# Interface mutations in a nanobody designed against carbonic anhydrase

Target, carbonic anhydrase: MTAPTSPQEAYQLLLQKNEEYVNGSSNSALLTAEKRKDLADNGQHPYAIIVTCADSRVPAEHIFNAGLGELFVIRNAGNVVSDFVLGSVEYGVEHLGCKLVVVLGHTNCGAVGATLAGKPEEGVINSIIREIRTNIGDETGADEAENLNAQVSAQKIAANEIVKEFIEAGKVAVVAAKYNIETGAVTFL

Starting nanobody (numbered sequentially, not by an antibody scheme): EVQLVESGGGLVKPGGSLRLSCAASGFTFSFYTMAWFRQAPGKEREFVSAINWVGNTYYADSVKGRFTISRDNAKNSLYLQMNSLRAEDTAVYYCAALRAGTAYIRESDAYVWGQGTLVTVSS

Predicted starting complex, target first:
């Protein structure tokens, strides 16, 4: 097991692992009781942070064929950035040594779709809709809006003062990507 | 030390061509969106073109169809091929690296700037 030592190595590993998922080569041996014991005793050292949608069709560990402790996963409806998301990213970057942050949007995103539809909403779900609307501006196409939402969210993470310092030191990179729920493929943006 | 160094500027007649280069060092070039900006005398710096880390390209309306941006990640180099040059293209051209891939390219997102290379388009 060779842990990535750079953002480029982490990126290449995610690509390889997604290809395994798409091709049906997933490895359940990574989920053993021995691994749970090891992580309890020695702690976690995830190589990547995945900020993605809470959508039940978007399970980050499956998509990237990841074992226990390999990914630090942050999820909400619409894969948008809040202070809690930023704090979680700061923790993963500064304290866990993660090499790559991926904002992973997806096709058929309900939160993006609701934002594009423009119907009035009640409740704090509007905080998500407002954030997505801010990210996508005047965009009306679903695929384009999904891409923009992820890309602008990645920009917000990269602009965070702590994350920015790690980027400038060459220790982490922040990127956007899109998961196709039909094909299983991740395309980096 | 993080550095961007532009080259390839010069004097050219209208309708001519120039190729600008930008050599990068001291950072992981392949993960940055790279951009060209320009500043004409007495004007504000304006966006020209960008290419993100996966190769998607962006152009200001004033240069679309005439300029082509490209990058060579193995050589840590950014290029701008400028064809059909016009007098209004006269400016100092700056290379910049931006902190993240972006749908919106802003001067304030630049992590590092080059020193600039002068392009003069004149009869």
């Amino acid at each position: 097991m060779t842990a990535p030592t750079s953002p480029q190595e982490a990126y290449q590993l995610l690509l390889q692992k997604n290809e395994e998922y798409v091709n049906g080569s997933s490895n359940s041996a990574l989920l053993t009781a021995e691994k749970r014991k090891d992580l309890a005793d020695n702690g976690q050292h995830p190589y990547a942070i995945i900020v993605t949608c809470a959508d039940s069709r978007v399970p980050a560990e499956h998509i990237f064929n990841a074992g226990l402790g390999e990914l630090f996963v942050i999820r909400n409806a619409g894969n948008v950035v809040s202070d809690f998301v930023l704090g979680s990213v700061e923790y993963g970057v500064e304290h866990l040594g993660c090499k790559l942050v991926v904002v992973l949007g997806h096709t058929n995103c309900g939160a993006v779709g609701a934002t594009l539809a423009g119907k009035p909403e009640e409740g704090v779900i509007n905080s998500i809709i407002r954030e997505i609307r801010t990210n996508i501006g005047d965009e009306t196409g679903a695929d384009e809006a999904e891409n923009l939402n992820a890309q602008v969210s990645a920009q917000k993470i990269a602009a965070n003062e702590i994350v920015k310092e790690f980027i400038e030191a060459g220790k982490v990179a922040v990127v956007a990507a899109k998961y196709n729920i039909e094909t299983g493929a991740v395309t980096f943006l | 030390e993080v550095q961007l160094v532009e080259s390839g500027g010069g004097l050219v007649k209208p309708g001519g061509s120039l190729r600008l280069s930008c050599a990068a060092s001291g950072f992981t070039f392949s993960f940055y969106t790279m951009a060209w900006f320009r500043q004409a005398p007495g004007k504000e710096r304006e966006f020209v073109s960008a290419i993100n880390w996966v190769g998607n390209t962006y152009y200001a309306d004033s240069v679309k169809g005439r300029f082509t941006i490209s990058r060579d990640n193995a050589k840590n180099s950014l290029y701008l091929q400028m064809n059909s040059l016009r007098a209004e293209d006269t400016a100092v051209y700056y290379c910049a690296a931006l902190r993240a891939g972006t749908a919106y390219i802003r001067e304030s997102d630049a992590y590092v700037w080059g020193q600039g290379t002068l392009v003069t388009v004149s009869s």

All structures and mutation effects described here were computational predictions, and none was measured.

## CDR2 and CDR3 contacts

Trial 1 combined V54P in CDR2 with Y111R in CDR3, and the variant ranked lower than the starting design. The binder's Val54 had rested against target Phe188 and Leu189, and its Tyr111 against target Glu168. The variant could not be placed reliably on the target, and the effects of the two mutations could not be separated.

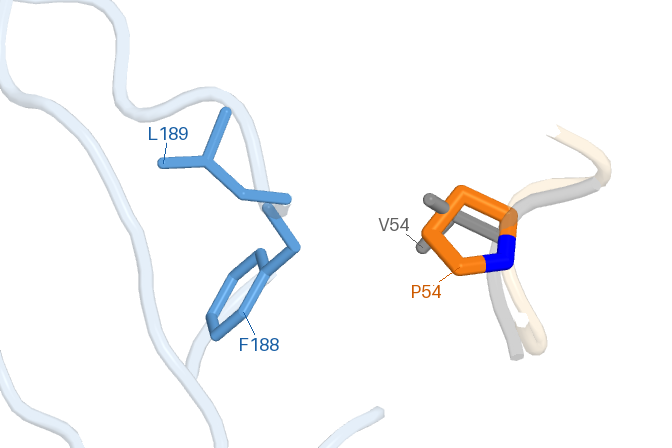
V54P overlaid on the earlier pose beside target Phe188 and Leu189, with the old side chain in gray, the new one in orange and target residues in blue. Dashes in these pictures mark polar contacts in a single prediction; the text follows the consensus of the predictions, so the two can differ.

In trial 2, the CDR3 mutation T102N was predicted to diminish binding relative to the starting design. The binder's Thr102 had packed against target Gln155, whereas the asparagine variant had no dependable binding geometry. Asparagine is more polar and lacks threonine's methyl group and beta branch, which may have made it less suited to packing there.

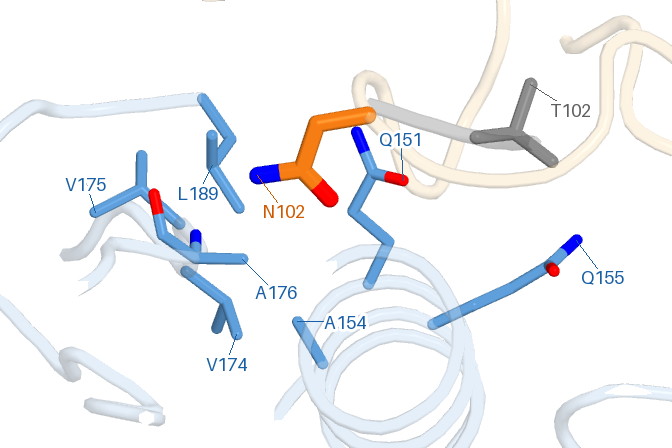
T102N among target residues including Gln151, Gln155, Val175 and Ala176.

Trial 3 introduced Y111K alone and gave a poorer predicted binder than the starting design. The tyrosine ring had lain against target Glu168. A lysine could in principle pair with that acid, but the modelled complex was too uncertain to show any such interaction. Opposite charge alone seemed not to replace what the tyrosine supplied.

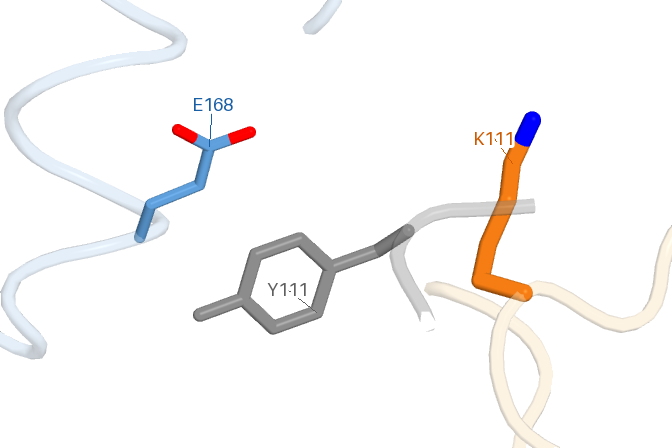
Y111K beside target Glu168.

## The aromatic residues of CDR1 and CDR2

Trial 4, which paired F31L in CDR1 with W53K in CDR2, was disfavored by the calculation, so the starting design was retained. The binder's Phe31 had covered target Pro7, Gln8, Tyr11, Ala173 and Val175. Its Trp53 had contacted target Tyr11, Val175 and Phe188 and hydrogen-bonded to the backbone of Leu189. No reliable pose emerged for the variant. Removing two rings from this largely nonpolar surface was a plausible cause, although neither mutation was tested alone.

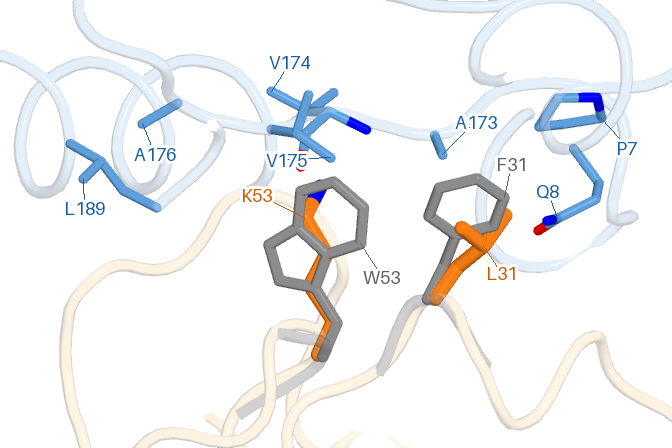
F31L and W53K overlaid on the earlier pose, near target Pro7, Gln8, Ala173, Val175 and Leu189.

With W53F, in trial 5, the nanobody was predicted to bind better and became the best design so far. Phe53 preserved the packing against target Tyr11, Val175 and Phe188 but, lacking the indole NH, lost the hydrogen bond to the Leu189 backbone. The binder's Asn52 bonded to that backbone instead, while its Val54 lost contact with target Phe188. The smaller ring appeared sufficient for the nonpolar patch, with a neighbor taking over the polar role.

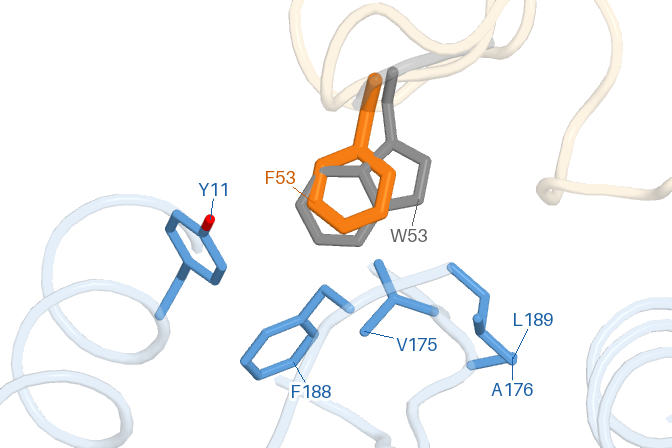
W53F with target Tyr11, Val175, Ala176, Phe188 and Leu189.

## The Lys164 helix and the Tyr11 patch

Trial 6 added the CDR3 mutation R99I to the W53F design, and the result ranked higher. Arg99 had formed a salt bridge with target Glu168 and packed against Ala158 and Lys164, which put its positive charge close to that of the lysine. Ile99 kept both packing contacts and added target Ile167. Relief of charge repulsion and added nonpolar contact probably outweighed the lost salt bridge. Elsewhere, the binder's Phe31 exchanged target Pro7 for Glu168, Ala169 and Gly170, and its Asn52 lost the bond to target Leu189. R99I was carried forward.

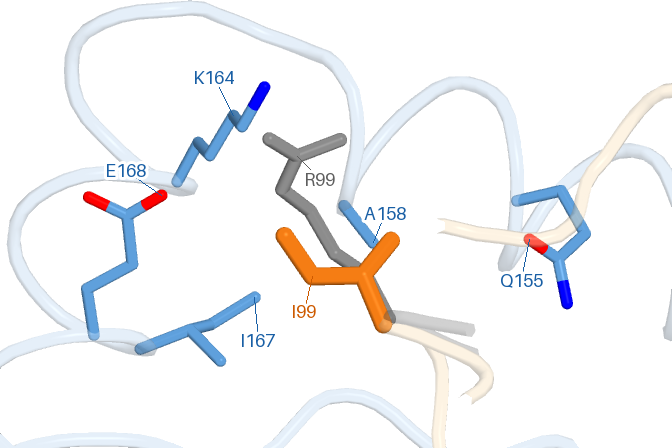
R99I with target Gln155, Ala158, Lys164, Ile167 and Glu168.

In trial 7, F53E in CDR2 produced a far poorer predicted binder. In the best design so far, Phe53 lay against target Pro7, Gln8, Tyr11, Ala173 and Val175. The glutamate variant could not be positioned with confidence. A carboxylate is costly to remove from water, and this uncharged patch probably offered little in return.

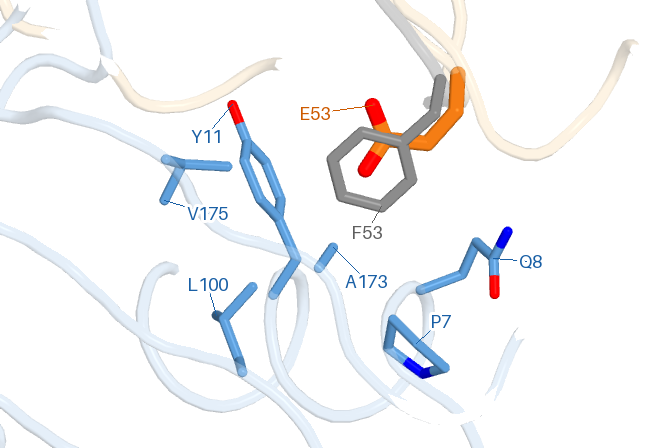
F53E overlaid on the earlier pose, near target Pro7, Gln8, Tyr11, Ala173 and Val175.

The calculation disfavored Y111F, the CDR3 mutation of trial 8. At this stage the binder's Tyr111 packed against target Lys164 and hydrogen-bonded to Glu168, whereas Phe111 only grazed Glu168. New contacts from the binder's Tyr32 and Tyr104 were accompanied by losses at its Phe31 and Val54. Because the mutation removed only a hydroxyl, that group's hydrogen bond seemed to help hold the ring against the target helix.

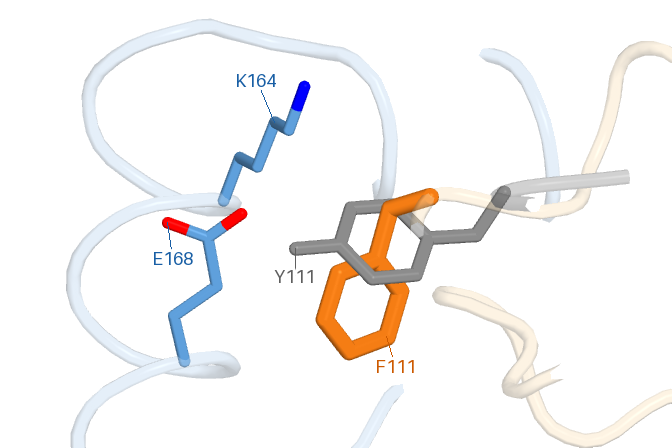
Y111F beside target Lys164 and Glu168.

## CDR3 at Gln151 and Gln155

Trial 9 tested A100V, which ranked lower than the best design so far. The binder's Ala100 had touched target Gln155, and valine reached Ala154 and Ala158 as well. Other contacts were rearranged: the binder's Ser30 and Tyr32 gained hydrogen bonds, its Phe31 traded target Glu168 and Ala169 for Gln8, and its Tyr58 left target Leu189. These changes did not clearly explain the result.

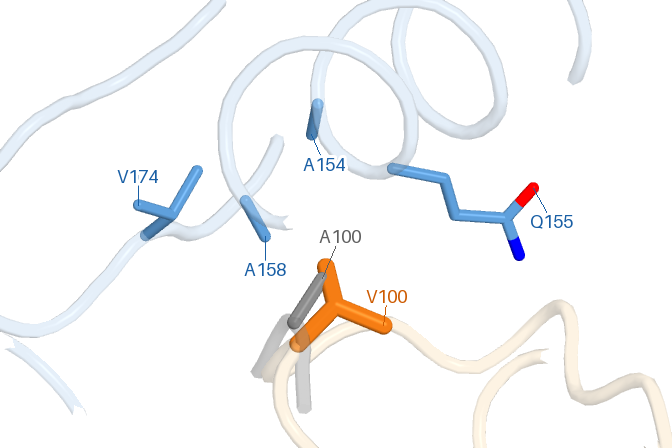
A100V with target Ala154, Gln155, Ala158 and Val174.

T102L, in trial 10, was predicted to diminish binding sharply. The binder's Thr102 had fitted against target Gln151 and Ala176 and hydrogen-bonded to Gln155. Leu102 made only glancing contact with the two glutamines, and the nanobody shifted, moving its Phe31 from target residues 168–170 to Pro7, Gln8 and Tyr11. The longer side chain was probably too large for the space that threonine had occupied.

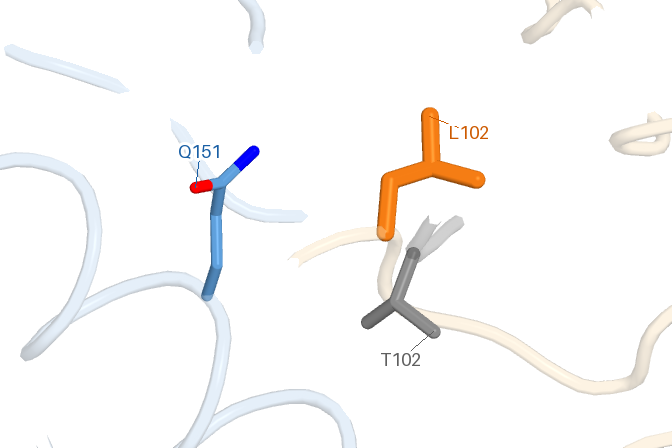
T102L near target Gln151, with the earlier binder overlaid on the new pose.

## CDR2 at the N-terminal helix

Trial 11 combined F53E with N56L, and the variant ranked far lower than the best design so far. It removed the ring that lay on the patch around target Tyr11 and Val175, together with the Asn56 amide that hydrogen-bonded to Tyr11. No trustworthy pose was obtained. F53E alone had already caused a large drop, so the effect of N56L remained unknown.

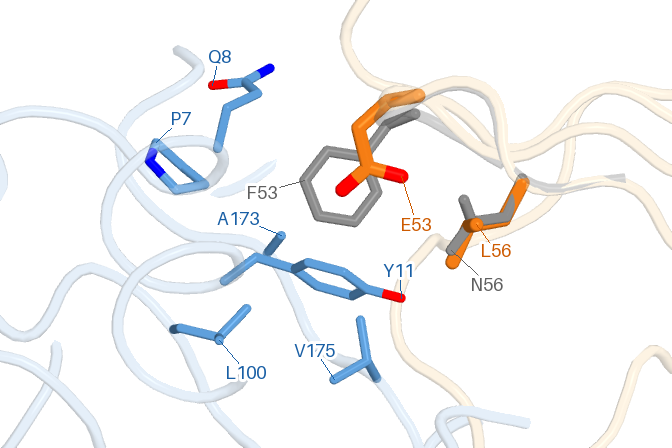
F53E and N56L overlaid on the earlier pose, near target Pro7, Gln8, Tyr11, Ala173 and Val175.

The F53T variant of trial 12 was predicted to bind worse. The nanobody adopted a different pose, in which Thr53 hydrogen-bonded to the backbone of target Phe188 and the former packing around Tyr11 and Val175 was gone. A small polar side chain apparently could not stand in for the broad face of a ring. The best design so far still carried only W53F and R99I.

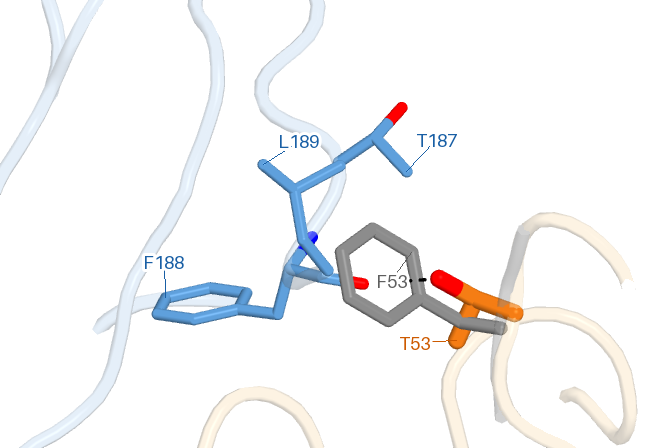
F53T near target Thr187, Phe188 and Leu189, with the earlier binder overlaid on the new pose.

## CDR3 around Gln155

In trial 13, L98S was favored by the calculation and was kept. The binder's Leu98 had made no consistent contact with the target, whereas Ser98 hydrogen-bonded to target Gln155. The pose also shifted, taking the binder's Phe31 away from target residues 168–170 and onto Pro7, Gln8 and Ala173. A short hydroxyl side chain suits a glutamine amide, but the gain could have come from the new bond, the repositioning or both.

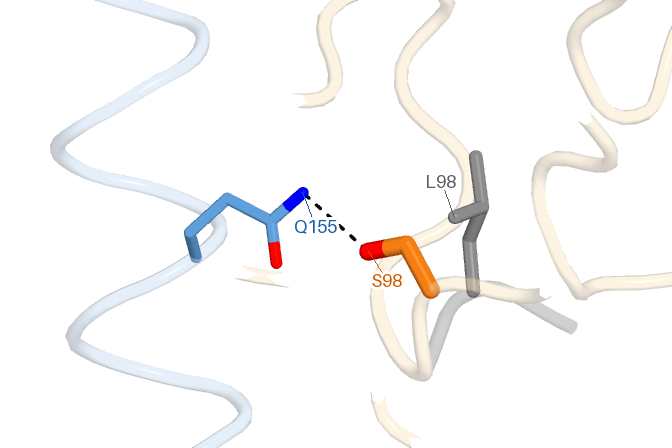
L98S beside target Gln155.

Trial 14 applied A100V to the design that now included Ser98, and yielded a poorer predicted binder. As before, valine extended the contact from target Gln155 to Ala154 and Ala158. This time the binder's Ser98 lost its bond to Gln155, and its Asn52 stopped packing against target Leu189. The matching outcomes in two backgrounds suggested that extra bulk at binder position 100 disturbed the surrounding interface more than it helped locally.

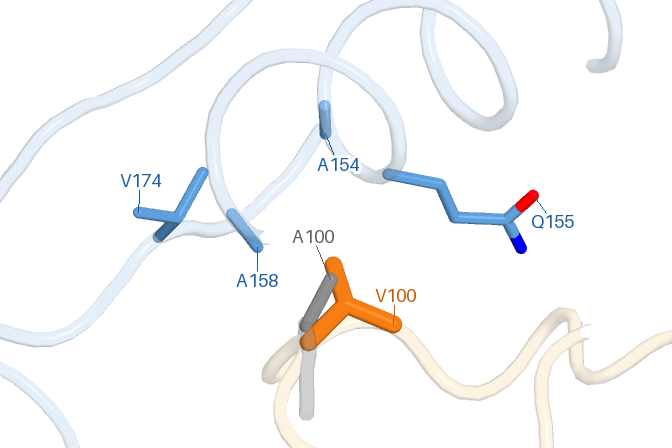
A100V beside target Ala154, Gln155, Ala158 and Val174.

## CDR1 and the CDR3 tip

S30R, the CDR1 mutation of trial 15, left predicted binding about the same and was not adopted. Ser30 had no persistent target contact in the best design so far, and the longer Arg30 reached target Gln8 with a hydrogen bond. Meanwhile the binder's Val54 moved from target Tyr11 to Phe188, and its Asn56 and Ser98 lost their hydrogen bonds to the target. The gains and losses may have cancelled.

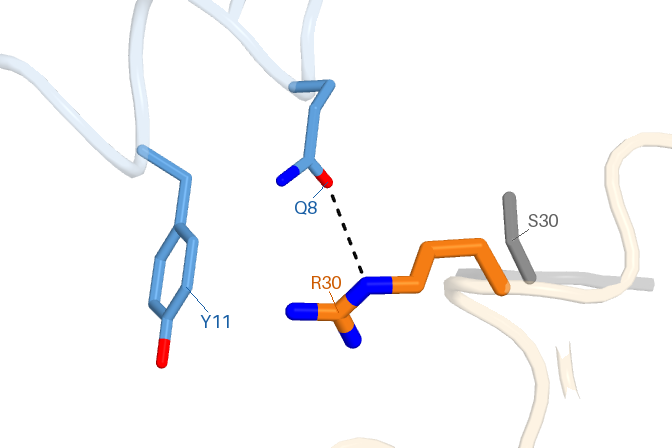
S30R beside target Gln8 and Tyr11.

Trial 16 joined F29N in CDR1 with T102V in CDR3, a pair that was predicted to boost binding and was carried forward. Phe29 had lacked a stable target contact, and Asn29 only brushed target Ile167, Gly170 and Val172. Its neighbor Thr28, however, gained hydrogen bonds to the target backbone at Ile167, Glu168 and Gly170. Val102 gave up threonine's hydrogen bond to target Gln151, kept the packing against Gln151 and Gln155, and added Val175 and Ala176. The binder's Val54 lost contact with target Tyr11.

Valine has nearly the shape of threonine, with a methyl in place of the hydroxyl, so it may have suited these nonpolar strand residues without the bulk of leucine or the polarity of asparagine. F29N may equally have let CDR1 settle against the target backbone. Neither mutation was tested alone, so the gain could be assigned only to the pair.

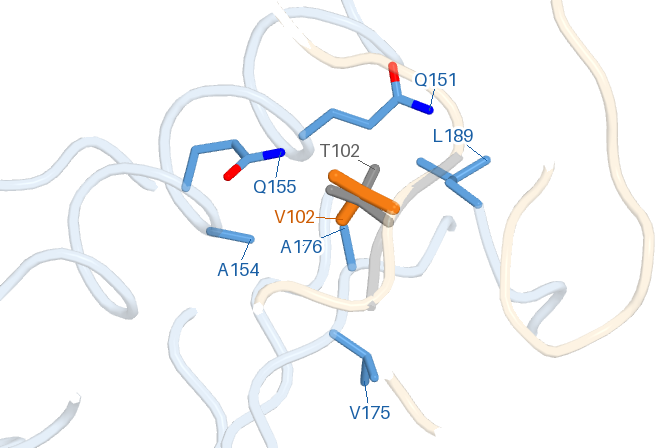
T102V among target residues including Gln151, Gln155, Val175 and Ala176.

## CDR2 at the target's C terminus

In trial 17, N52D ranked lower than the best design so far. The binder's Asn52 had packed against target Leu189 and hydrogen-bonded to its backbone. Asp52 scarcely reached that residue, and the neighboring Phe53 lost contact with target Phe188. Aspartate resembles asparagine in size but is negatively charged and lacks the amide hydrogen-bond donor, which probably made it a poor partner for backbone oxygens at the end of the target chain.

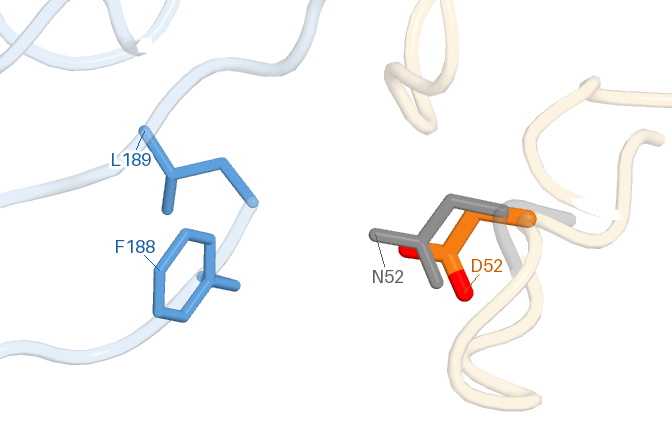
N52D beside target Phe188 and Leu189.

## The whole interface

The best design overall came from trial 16 and carried F29N, W53F, L98S, R99I and T102V. It ranked far higher than the starting design, although its interface was predicted with only moderate confidence.

Final sequence: EVQLVESGGGLVKPGGSLRLSCAASGFTNSFYTMAWFRQAPGKEREFVSAINFVGNTYYADSVKGRFTISRDNAKNSLYLQMNSLRAEDTAVYYCAASIAGVAYIRESDAYVWGQGTLVTVSS

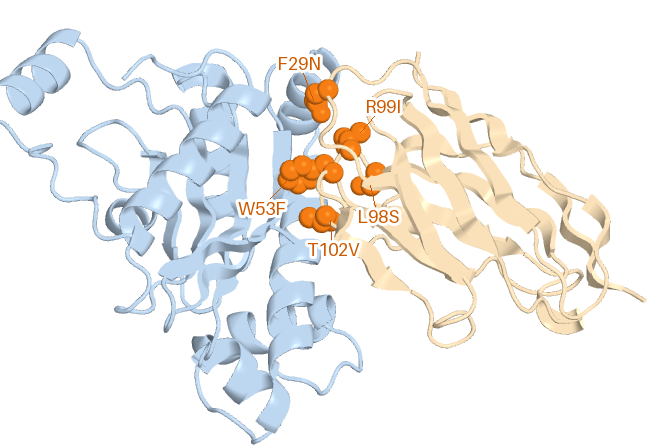
The final complex, with the target in pale blue, the binder in pale orange and the side chains that differ from the start as orange spheres.

The predictions favored a binder with aromatic rings at positions 31 and 53, covering the target patch formed by Pro7, Gln8, Tyr11, Ala173, Val175 and Phe188. Phenylalanine was preferred to tryptophan at 53. In CDR3 they favored serine at 98 and a small alanine at 100, both facing target Gln155, and a nonpolar isoleucine at 99 against target Lys164 and Ile167. Position 102 fared best with a compact, beta-branched side chain, either threonine or, alongside F29N, valine. Tyrosine was preferred at 111, where it hydrogen-bonded to target Glu168.

Hydrogen bonds to the target's backbone also supported the modelled interface, coming from the binder's Thr28, Asn52, Asn56 and Gly101. Its Tyr104 and Asp109 added contacts with target Gln155. Of these residues, only Asn52 was tested individually.

The calculation disfavored acidic side chains at binder positions 52 and 53, threonine at 53, added bulk at 100, leucine or asparagine at 102, and lysine or phenylalanine at 111. Positive charge facing target Glu168 brought no predicted advantage at either 99 or 111, possibly because target Lys164 lay close by. Overall, the predictions favored uncharged side chains sized to fit the surface, with neutral hydrogen-bonding groups around them.